Study questions on an antibody Fv against a C-type lysozyme inhibitor domain-containing protein

The target is a C-type lysozyme inhibitor domain-containing protein from Chromobacterium, shown here perhaps as one domain: MKAWKPALLGAALLGTAMAAVAEPVGEVMHTIKYRCNGSKMVVVEYPKPEQDSSAAIRLNWNNHHYRLTPAKVAQGERYVSQQLIWSLRDEQARLTTRGGRVLAQDCREMQLPASGS
The starting binder is an antibody Fv with a heavy chain (HC) and a light chain (LC), each numbered sequentially from its first residue: VH: DVQLQESGPSLVKPSQTLSLTCSVTGDSITNDEWSWIRKFPGNRLEYMGYVLSSTNADYNPSLKSRISITRDTSKNQYYLDLNSVTTEDTATYYCANDADRYWGQGTLVTVSA VL: DIVLTQSPATLSVTPGNSVSLSCRASQSISNYLHWYQQKSHESPRLLIKFASTRLSGIPSRFSGSGSGTDFTLSINSVETEDFGMYFCQQLQTAVTTFGGGTKLEIK

Modelled complex:
Amino acid sequence: MKAWKPALLGAALLGTAMAAVAEPVGEVMHTIKYRCNGSKMVVVEYPKPEQDSSAAIRLNWNNHHYRLTPAKVAQGERYVSQQLIWSLRDEQARLTTRGGRVLAQDCREMQLPASGS
Amino acid sequence: DVQLQESGPSLVKPSQTLSLTCSVTGDSITNDEWSWIRKFPGNRLEYMGYVLSSTNADYNPSLKSRISITRDTSKNQYYLDLNSVTTEDTATYYCANDADRYWGQGTLVTVSA
Amino acid sequence: DIVLTQSPATLSVTPGNSVSLSCRASQSISNYLHWYQQKSHESPRLLIKFASTRLSGIPSRFSGSGSGTDFTLSINSVETEDFGMYFCQQLQTAVTTFGGGTKLEIK
């Protein structure tokens, strides 16, 4: 009488499924806020260097989140999606639409209040 | 192939709201920004605004108190509402996308008593 | 607002001759300028993006040049199908602006 013991493995299987669903998504990000011309704001979450295998960023523009992936460029950094392009060069950034409309320009990282070194 | 087609009334009375629809085929409206542009008698073009998402739109400051651009992703359509029209709003209205690379055929709207 | 001033307002030309159309911006727009052609009863057609990049399918007699505030559309050896309106558009701002247009007509 040994066929009913798989119920504990079934419970472990259910527990495994629940643990897989409950396991935290390992997106460790650091957030940078940018102030742009015209008092516009862009907020970007970058993967930390230790965990940059995905290389995708999350960008907040006007209370909407966008996921952008890296694109090849000769200098600086460029991230693209179906709607938006985020470009960084020489400590400035620019947000454009895919077709080239400039949404925010001269974006610079906001400095945190000085707290000493 | 992306195609855009404007639809709506060709005649609107002063003080009413002008409501137009742009129907999009060949792409999802979640994949781009979507514009309204109008051409006045005398060949002057005016950019009216665009929509990027349900709450992310920008409008020409000269129209900002009267204009709304919205979208319905389930119908793959986006809309223009222009309130309190006058005869000066008589124009051909275009929908467009991809930084105004692709345009609809345009629809003439006359504002007249 | 960025104002684009196109000149001349009307340009009369005999087919086969070359022309230049001017667009001037009230402030620098870098290379964020598009050129459009609009024939009677048609929608505008994008010819040149980013001041100088000709779109695929646009005849090589069309070319764009300039940056900053001073831009030119050149049409080398105008053909009869080229007559119509030409507009510039700046994309340096999210709410873009158009120039007043140049009408290219047969002399």
């Amino acid at each position: 009488m040994k066929a009913w013991k798989p119920a504990l493995l079934g419970a472990a299987l259910l527990g495994t499924a629940m643990a897989a669903v409950a396991e935290p998504v390992g997106e460790v990000m650091h957030t940078i806020k940018y102030r742009c011309n015209g008092s516009k704001m862009v907020v970007v979450e970058y993967p930390k260097p230790e965990q940059d295998s995905s290389a995708a960023i999350r960008l907040n523009w006007n209370n909407h989140h966008y996921r952008l992936t890296p694109a090849k460029v000769a200098q600086g950094e460029r991230y693209v999606s179906q709607q938006l392009i985020w470009s960084l060069r020489d400590e400035q950034a620019r947000l454009t639409t895919r077709g080239g409309r400039v949404l925010a320009q001269d974006c610079r990282e906001m400095q945190l209040p000085a707290s000493g070194s | 192939d992306v195609q855009l087609q404007e639809s709506g009334p060709s005649l609107v009375k002063p003080s009413q709201t002008l409501s137009l629809t742009c129907s999009v085929t060949g792409d999802s409206i979640t994949n781009d920004e979507w514009s309204w542009i109008r051409k006045f008698p005398g060949n002057r073009l005016e950019y009216m605004g665009y929509v990027l998402s349900s709450t992310n739109a920008d409008y020409n400051p000269s129209l900002k108190s009267r204009i709304s651009i919205t979208r319905d992703t389930s119908k793959n359509q986006y809309y223009l509402d222009l309130n309190s029209v006058t005869t000066e709003d008589t124009a051909t209205y275009y929908c467009a996308n991809d930084a105004d690379r692709y345009w609809g055929q345009g629809t003439l709207v006359t504002v007249s008593a | 607002d960025i104002v684009l001033t196109q000149s001349p307002a009307t340009l009369s030309v005999t087919p086969g001759n070359s022309v230049s159309l001017s667009c001037r911006a009230s402030q620098s727009i870098s290379n964020y300028l598009h050129w459009y052609q609009q024939k009677s009863h048609e929608s505008p057609r994008l010819l040149i993006k980013f001041a100088s990049t000709r779109l695929s399918g646009i005849p090589s007699r069309f070319s764009g040049s300039g940056s900053g505030t001073d831009f030119t559309l050149s049409i080398n050896s105008v053909e009869t199908e080229d007559f119509g309106m030409y507009f510039c558009q700046q994309l340096q701002t999210a709410v873009t602006t158009f120039g007043g247009g140049t009408k290219l007509e047969i002399k």
Every structure and every binding outcome below is computed, not measured.

What happens when the first mutant combines HC N56D, in CDR-H2, with HC D100G, in CDR-H3?

Prediction: The modelled interface deteriorates, so the starting design remains the running best. D56 keeps N56's hydrogen bonds to target N62 and Y66, but its packing moves from N62 to H64. D100 forms a salt bridge with target R101, and G100 has no steady contact. HC S35 and Y47 also lose hydrogen bonds to R101. Glycine cannot offer arginine a charge, which probably hurts, though the pair of replacements is not separated.

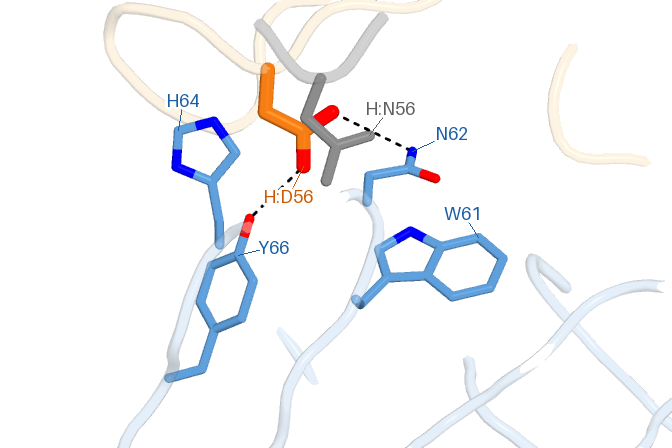
Close-up of HC N56D, with the old side chain in gray, the new one in orange and target residues W61, N62, H64 and Y66 in blue. Throughout, dashed lines are the polar contacts of just the one model drawn; some don't hold up in repeat predictions, and the text doesn't count them.

What if two CDR-H2 residues change together, HC L52Q and HC N56L?

Prediction: This mutant is predicted to destabilize the complex, and the running best stands. L52 packs against target Y66 and Q83; Q52 keeps only Q83. N56 loses its hydrogen bonds to N62 and Y66, and L56 makes just slight contact with W61, Y66, L84 and L103. The binder also shifts on the target. The pair seems to put polarity where grease was useful and grease where hydrogen bonds were useful.

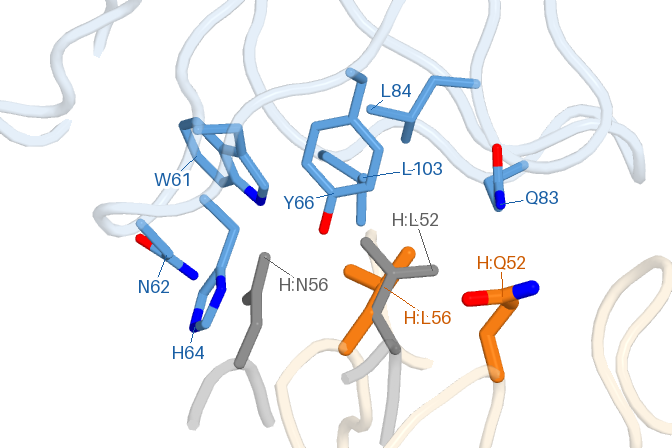
Close-up of HC N56L and HC L52Q, with target residues W61, N62, H64, Y66, Q83, L84 and L103.

How does the complex respond to HC D32Q in CDR-H1 together with LC L91D in CDR-L3?

Prediction: The modelled interface deteriorates sharply, and neither replacement is kept. In the running best, D32 packs against target R98 and forms a salt bridge with it, while L91 lightly touches R101 and V102. The mutant's placement is too uncertain for its new contacts to be read. Glutamine is neutral, so it cannot replace the charge pairing with R98, but the share of the loss due to L91D is unknown.

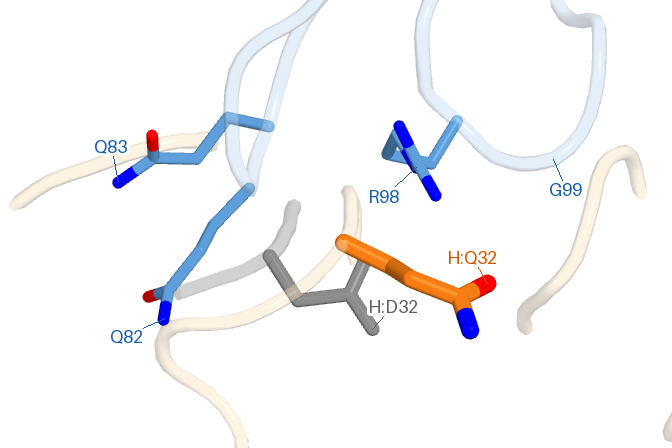
Close-up of HC D32Q, with target residues Q82, Q83, R98 and G99.

Next come HC S53Y in CDR-H2 and HC A99T in CDR-H3. Does the added bulk matter?

Prediction: The modelled interface is essentially unchanged, so the running best is not replaced. S53 gives up its hydrogen bond to target H64, and Y53 only grazes Q83. A99 packs against G99, whereas T99 touches R98 and G99 weakly. HC D98 meanwhile gains hydrogen bonds to T97 and to the backbone of G99, as E33 and S35 lose theirs to T97 and R101. These gains and losses may roughly cancel.

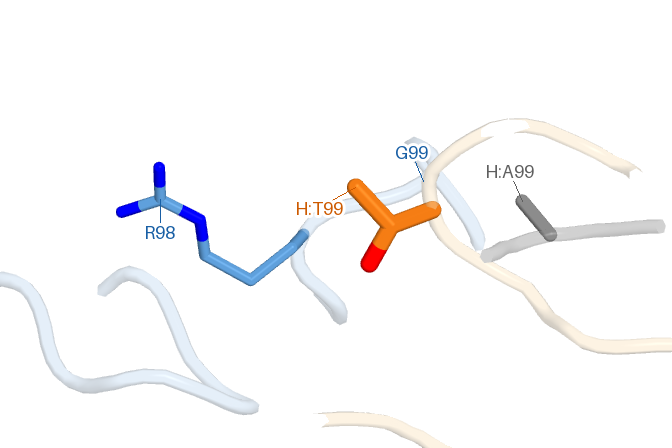
Close-up of HC A99T, with the old binder laid onto the new pose and target residues R98 and G99 drawn.

What is the effect of HC E33V, in CDR-H1, made alongside LC Q92Y, in CDR-L3?

Prediction: The modelled interface improves, and this mutant becomes the running best. E33 has a hydrogen bond to target T97 and a salt bridge with R101; V33 replaces them with packing against Q83 and T97. Y92 keeps a hydrogen bond to Q105 and packs against it, as Q92 does. HC L52 also gains packing on L84, and D98 a hydrogen bond to T97. A greasier contact in CDR-H1 may help, but the two replacements are not tested apart.

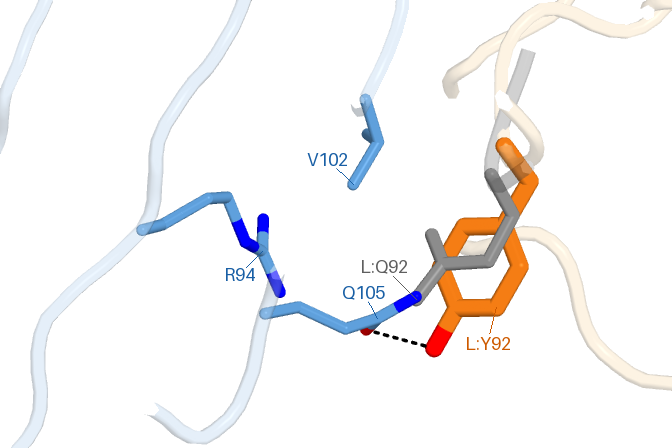
Close-up of LC Q92Y, with target residues R94, V102 and Q105.

On this new background, what do HC D32T in CDR-H1 and HC Y50L in CDR-H2 do together?

Prediction: They are predicted to destabilize the complex, so the running best carries on. The direct contacts hardly change: residue 32 still uses its backbone to hydrogen-bond target Q83, and residue 50 still packs against R101 and L103. The visible losses lie nearby, where HC N31 leaves Q82 and L52 leaves Y66 and L84. Leucine lacks tyrosine's aromatic ring and hydroxyl, which may support the loop less well, but the contacts do not settle the cause.

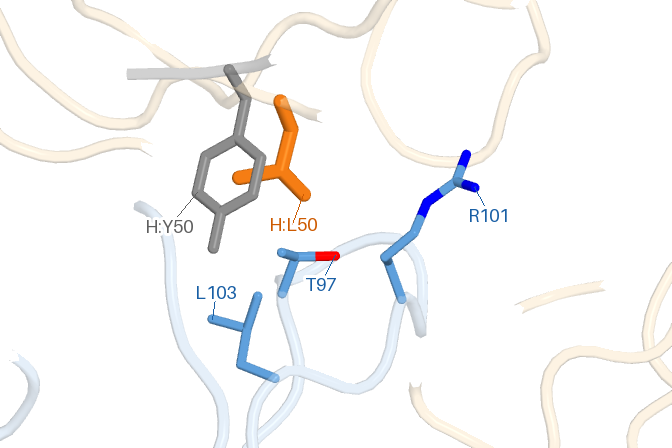
Close-up of HC Y50L, with target residues T97, R101 and L103.

Can a greasy side chain serve in CDR-H2 if HC N56I is paired with HC A99T in CDR-H3?

Prediction: The modelled interface deteriorates, and both replacements are dropped. N56 hydrogen-bonds target N62, Y66 and the backbone of W61; I56 packs against N62 and H64 but has no such bonds. T99 actually packs more firmly against G99 than A99 does. Isoleucine's inability to hydrogen-bond through its side chain is the likelier handicap, though L52 also loses its packing on Y66 and L84.

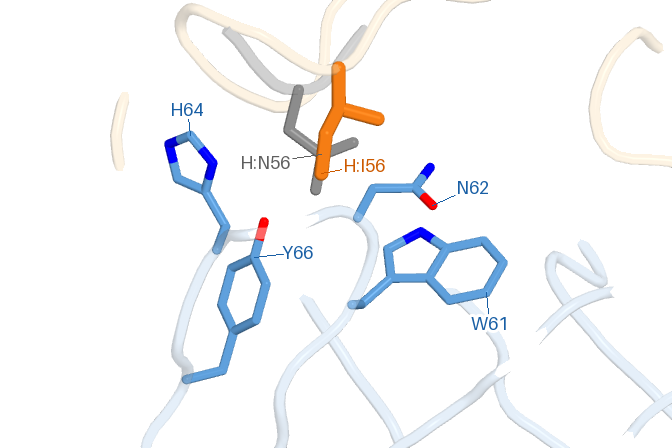
Close-up of HC N56I, with target residues W61, N62, H64 and Y66.

What follows from HC D98L in CDR-H3 combined with LC L91Y in CDR-L3?

Prediction: A large deterioration follows, leaving the running best in place. D98 is busy there: it hydrogen-bonds target T97 and the backbone of G99, and forms a salt bridge with R101. L91 packs against G100 and R101 and pairs backbone to backbone with V102. The mutant's pose is not trustworthy enough to show what replaces these contacts. Leucine can supply neither the charge nor the hydrogen bonds of D98, a plausible reason for much of the loss.

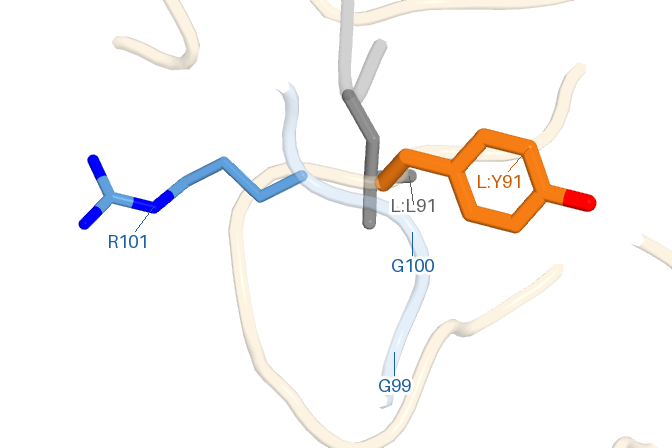
Close-up of LC L91Y, with target residues G99, G100 and R101.

Does the complex notice HC S35V in CDR-H1 and LC Y32L in CDR-L1?

Prediction: Hardly; the modelled interface stays about level, and the running best is retained. Residue 35 touches target R101 only lightly with either side chain. Y32 hydrogen-bonds R94 and packs against R94 and V102, while L32 makes only weak contact with R94, G100 and V102. LC T96 gains a hydrogen bond to R101, which may offset part of that loss, so Y32's visible contacts need not be decisive.

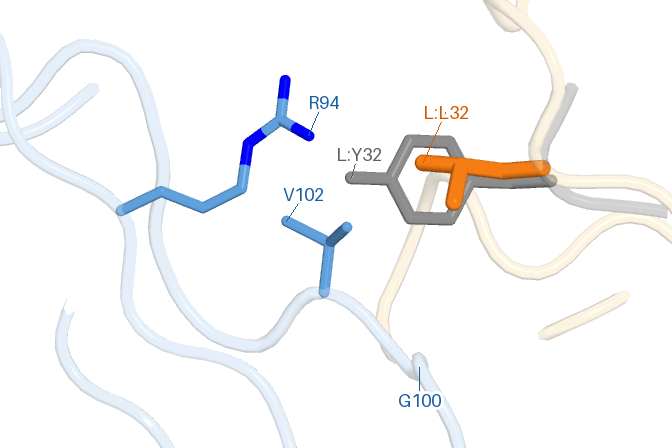
Close-up of LC Y32L, with target residues R94, G100 and V102.

Two CDR-L3 replacements come next, LC L91Y and LC T93D. What do they do?

Prediction: The modelled interface deteriorates, so the running best is unaltered. Y91 preserves L91's packing on target G100 and R101 and its backbone pairing with V102. D93, like T93, only brushes R101 and V102. HC D32 even gains a salt bridge with R98. The listed contacts therefore do not explain the decline.

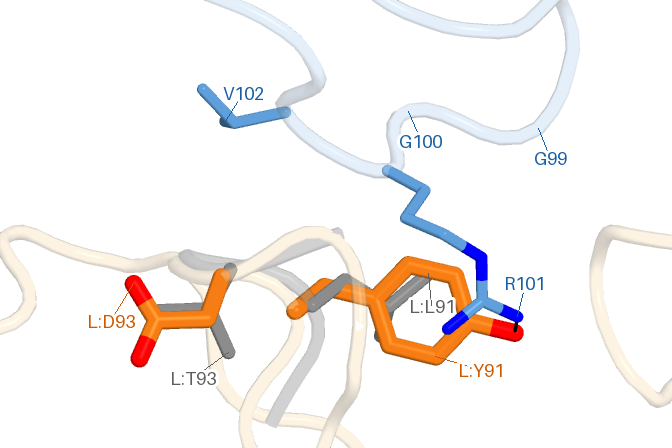
Close-up of LC L91Y and LC T93D, with target residues G99, G100, R101 and V102.

How do HC S53T, in CDR-H2, and HC D98Y, in CDR-H3, fare as a pair?

Prediction: This mutant is predicted to destabilize the complex strongly, and it goes no further. S53 hydrogen-bonds target Y66, while D98 bonds T97 and the backbone of G99 and makes the salt bridge with R101. No reliable pose shows what follows. Tyrosine is bulky and uncharged, so it cannot restore the aspartate's pairing with arginine; the contribution of S53T stays open.

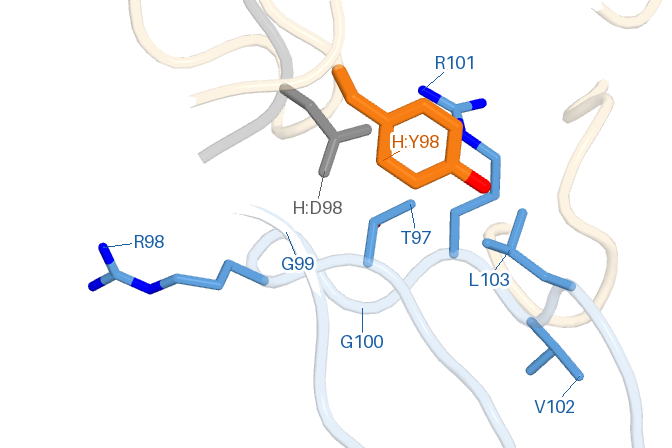
Close-up of HC D98Y, with the variant laid onto the earlier design's pose and target residues T97, R98, G99, G100, R101, V102 and L103 drawn.

What happens when LC L91Y returns, this time with LC Y92V beside it in CDR-L3?

Prediction: The modelled interface is practically unmoved, and the running best keeps its place. Y91 still packs against target G100 and R101 and gains a hydrogen bond to R101, but the backbone pairing with V102 goes. V92 loses the hydrogen bond to Q105 and keeps only faint contact with Q105 and V102. Gains at one position may offset losses at the other.

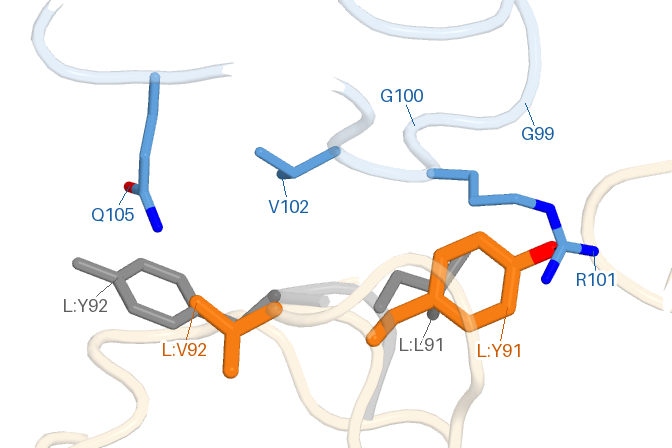
Close-up of LC L91Y and LC Y92V, with target residues G99, G100, R101, V102 and Q105.

What do HC D32I, in CDR-H1, and HC Y50M, in CDR-H2, do to the running best?

Prediction: The modelled interface deteriorates greatly, and the running best remains. D32 loses its backbone hydrogen bond to target Q83, with I32 only skimming Q82 and Q83. Y50 packs against R101 and L103; M50 meets them weakly. HC L52 loses its packing on Y66, Q83 and L84 as well. Swapping an aromatic side chain for a flexible one may weaken this region, but residue 32 changes too.

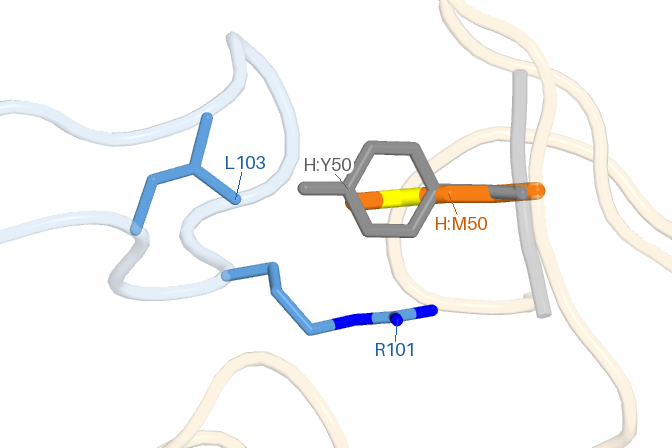
Close-up of HC Y50M, with target residues R101 and L103.

Would two added acids help, HC T55D in CDR-H2 and LC A94E in CDR-L3?

Prediction: No, the pair is predicted to destabilize the complex, and the running best holds. T55 loses its hydrogen bond to target H64, which D55 scarcely contacts. A94 pairs backbone to backbone with V102 and packs against L103; E94 trades both for a salt bridge with K40. The larger, charged side chain probably fits this spot less well than alanine, and one new charge pair does not appear to compensate.

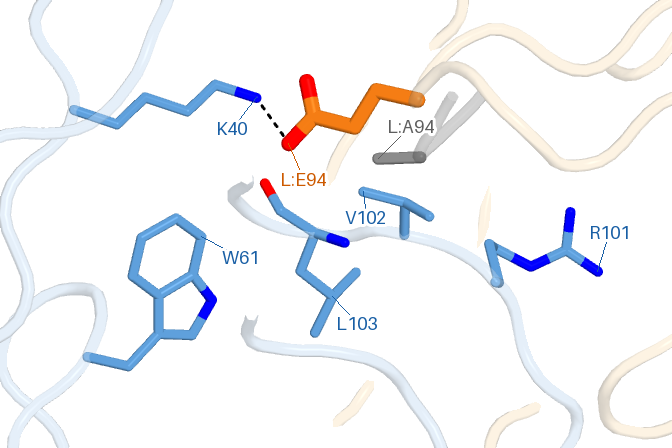
Close-up of LC A94E, with target residues K40, W61, R101, V102 and L103.

What comes of HC D32F in CDR-H1 and HC R101V in CDR-H3?

Prediction: The modelled interface deteriorates, so neither replacement is adopted. F32 keeps the backbone hydrogen bond to target Q83, adds one with Q82 and packs against R98. HC residue 101 has no steady contact before or after. Elsewhere, D98 loses its salt bridge with target R101 while D100 gains one. More contact at residue 32 does not bring a better outcome, and the contacts give no clear reason.

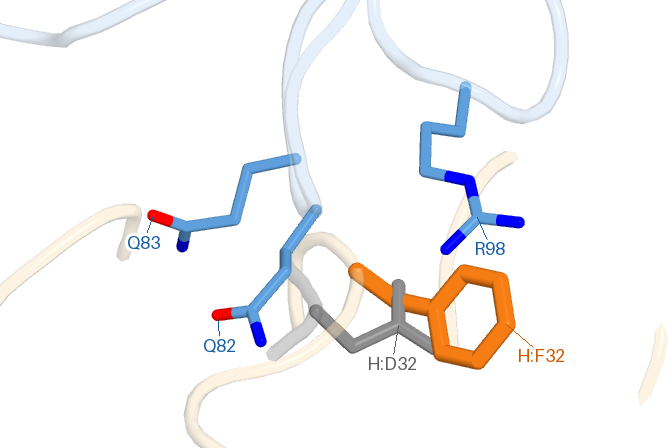
Close-up of HC D32F, with target residues Q82, Q83 and R98.

What if two side chains are trimmed, HC T55G in CDR-H2 and LC T96S in CDR-L3?

Prediction: The modelled interface improves, and this mutant is the new running best. G55 loses T55's hydrogen bond to target H64. S96 exchanges T96's packing on R101 for a hydrogen bond to it. Around them, HC S53 gains hydrogen bonds to Q83 and S54 gains one to Y66. The smaller residues may let these loops settle more favorably, though the two effects cannot be divided.

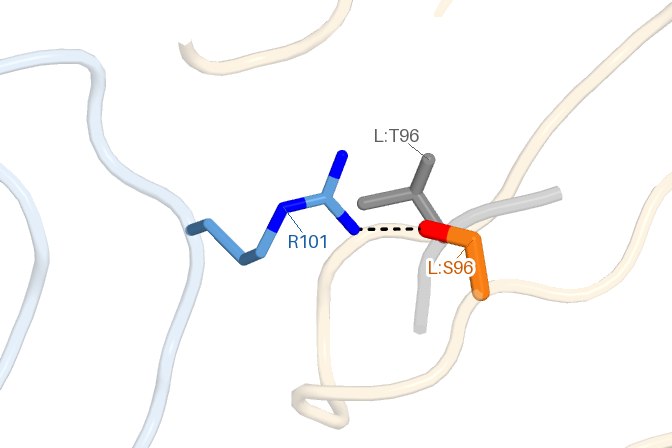
Close-up of LC T96S, with target residue R101.

Now HC A57K, in CDR-H2, is joined by LC S96T, which restores the earlier threonine in CDR-L3. What changes?

Prediction: The modelled interface deteriorates, and the running best stays put. A57 loses its backbone hydrogen bond to target N62, with K57 touching that residue only lightly. T96 returns to packing against R101 instead of hydrogen-bonding it, and HC S53 loses its backbone bond to Q83. Lysine's length and charge may disturb a tight spot, but the returning threonine could share the blame.

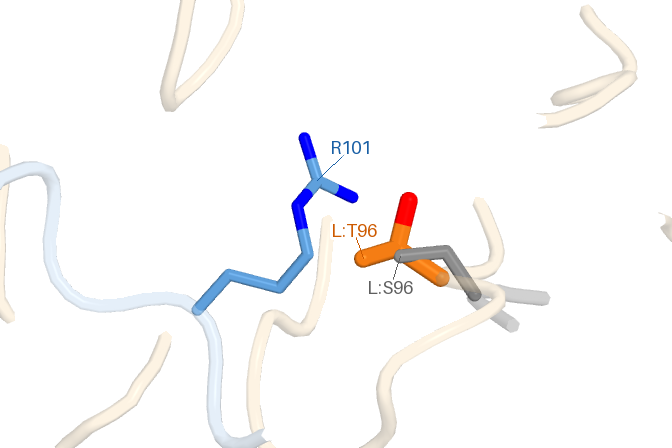
Close-up of LC S96T, with target residue R101.

Finally, how does the light chain tolerate LC F50H in CDR-L2 with LC L91W in CDR-L3?

Prediction: Poorly: the modelled interface deteriorates by a wide margin, and the running best is unchanged. F50 packs against target G100, and L91 packs against R101 while pairing through its backbone with V102. The mutant yields no dependable pose, so its own contacts are unknown. Tryptophan's bulk may crowd the space leucine fills, but F50H could matter as much.

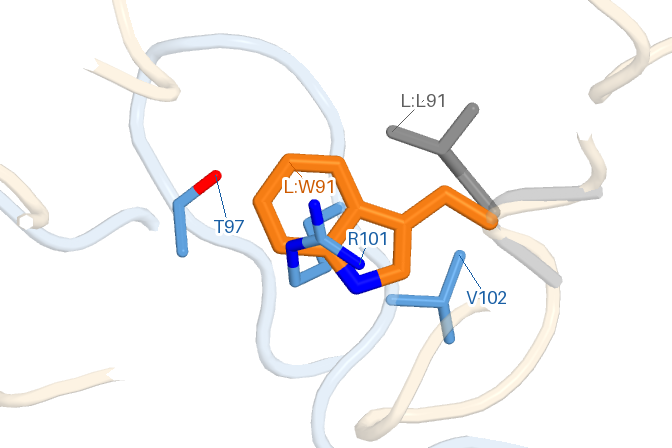
Close-up of LC L91W, with the variant laid onto the earlier design's pose and target residues T97, R101 and V102 drawn.

The overall best is therefore the mutant carrying HC E33V, HC T55G, LC Q92Y and LC T96S. It is predicted to be far better than the start, with moderate confidence in its modelled interface: VH: DVQLQESGPSLVKPSQTLSLTCSVTGDSITNDVWSWIRKFPGNRLEYMGYVLSSGNADYNPSLKSRISITRDTSKNQYYLDLNSVTTEDTATYYCANDADRYWGQGTLVTVSA VL: DIVLTQSPATLSVTPGNSVSLSCRASQSISNYLHWYQQKSHESPRLLIKFASTRLSGIPSRFSGSGSGTDFTLSINSVETEDFGMYFCQQLYTAVSTFGGGTKLEIK

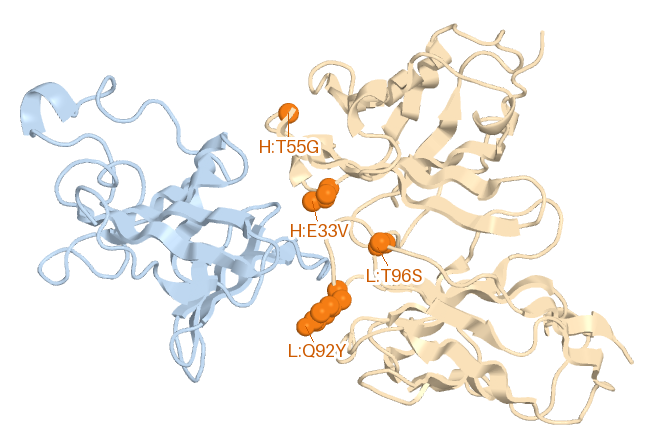
The whole final complex, with the target pale blue, the binder pale orange and the side chains that differ from the start shown as orange spheres.

What, then, does this target want from a binder? The predictions favor an acid at HC 98, which reaches target T97 and the backbone of its glycine-rich loop; leucine and tyrosine there both accompany large losses. They favor asparagine at HC 56, hydrogen-bonding N62, Y66 and W61, since aspartate, leucine and isoleucine all appear in poorer mutants. HC L52 supplies grease for Y66, Q83 and L84, and HC Y50 an aromatic surface near L103. Aspartate is the safest choice at HC 32, where four replacements all accompany declines. HC D100 is worth keeping for its charge pairing with target R101.

Small residues suit HC 55, HC 57, LC 94 and LC 96, and valine at HC 33 belongs to an improved pair. At LC 91, leucine is the cautious choice: tyrosine is tolerated in one pairing, while aspartate and tryptophan appear in much poorer mutants. LC 32 and LC 92 look more forgiving, because replacing their tyrosines leaves the prediction about level in the pairs tried. The things to avoid are uncharged side chains at HC 98, greasy ones at HC 56, and bulk or charge at the small positions. Because every mutant changes two residues, each of these lessons is a lean, not a proof.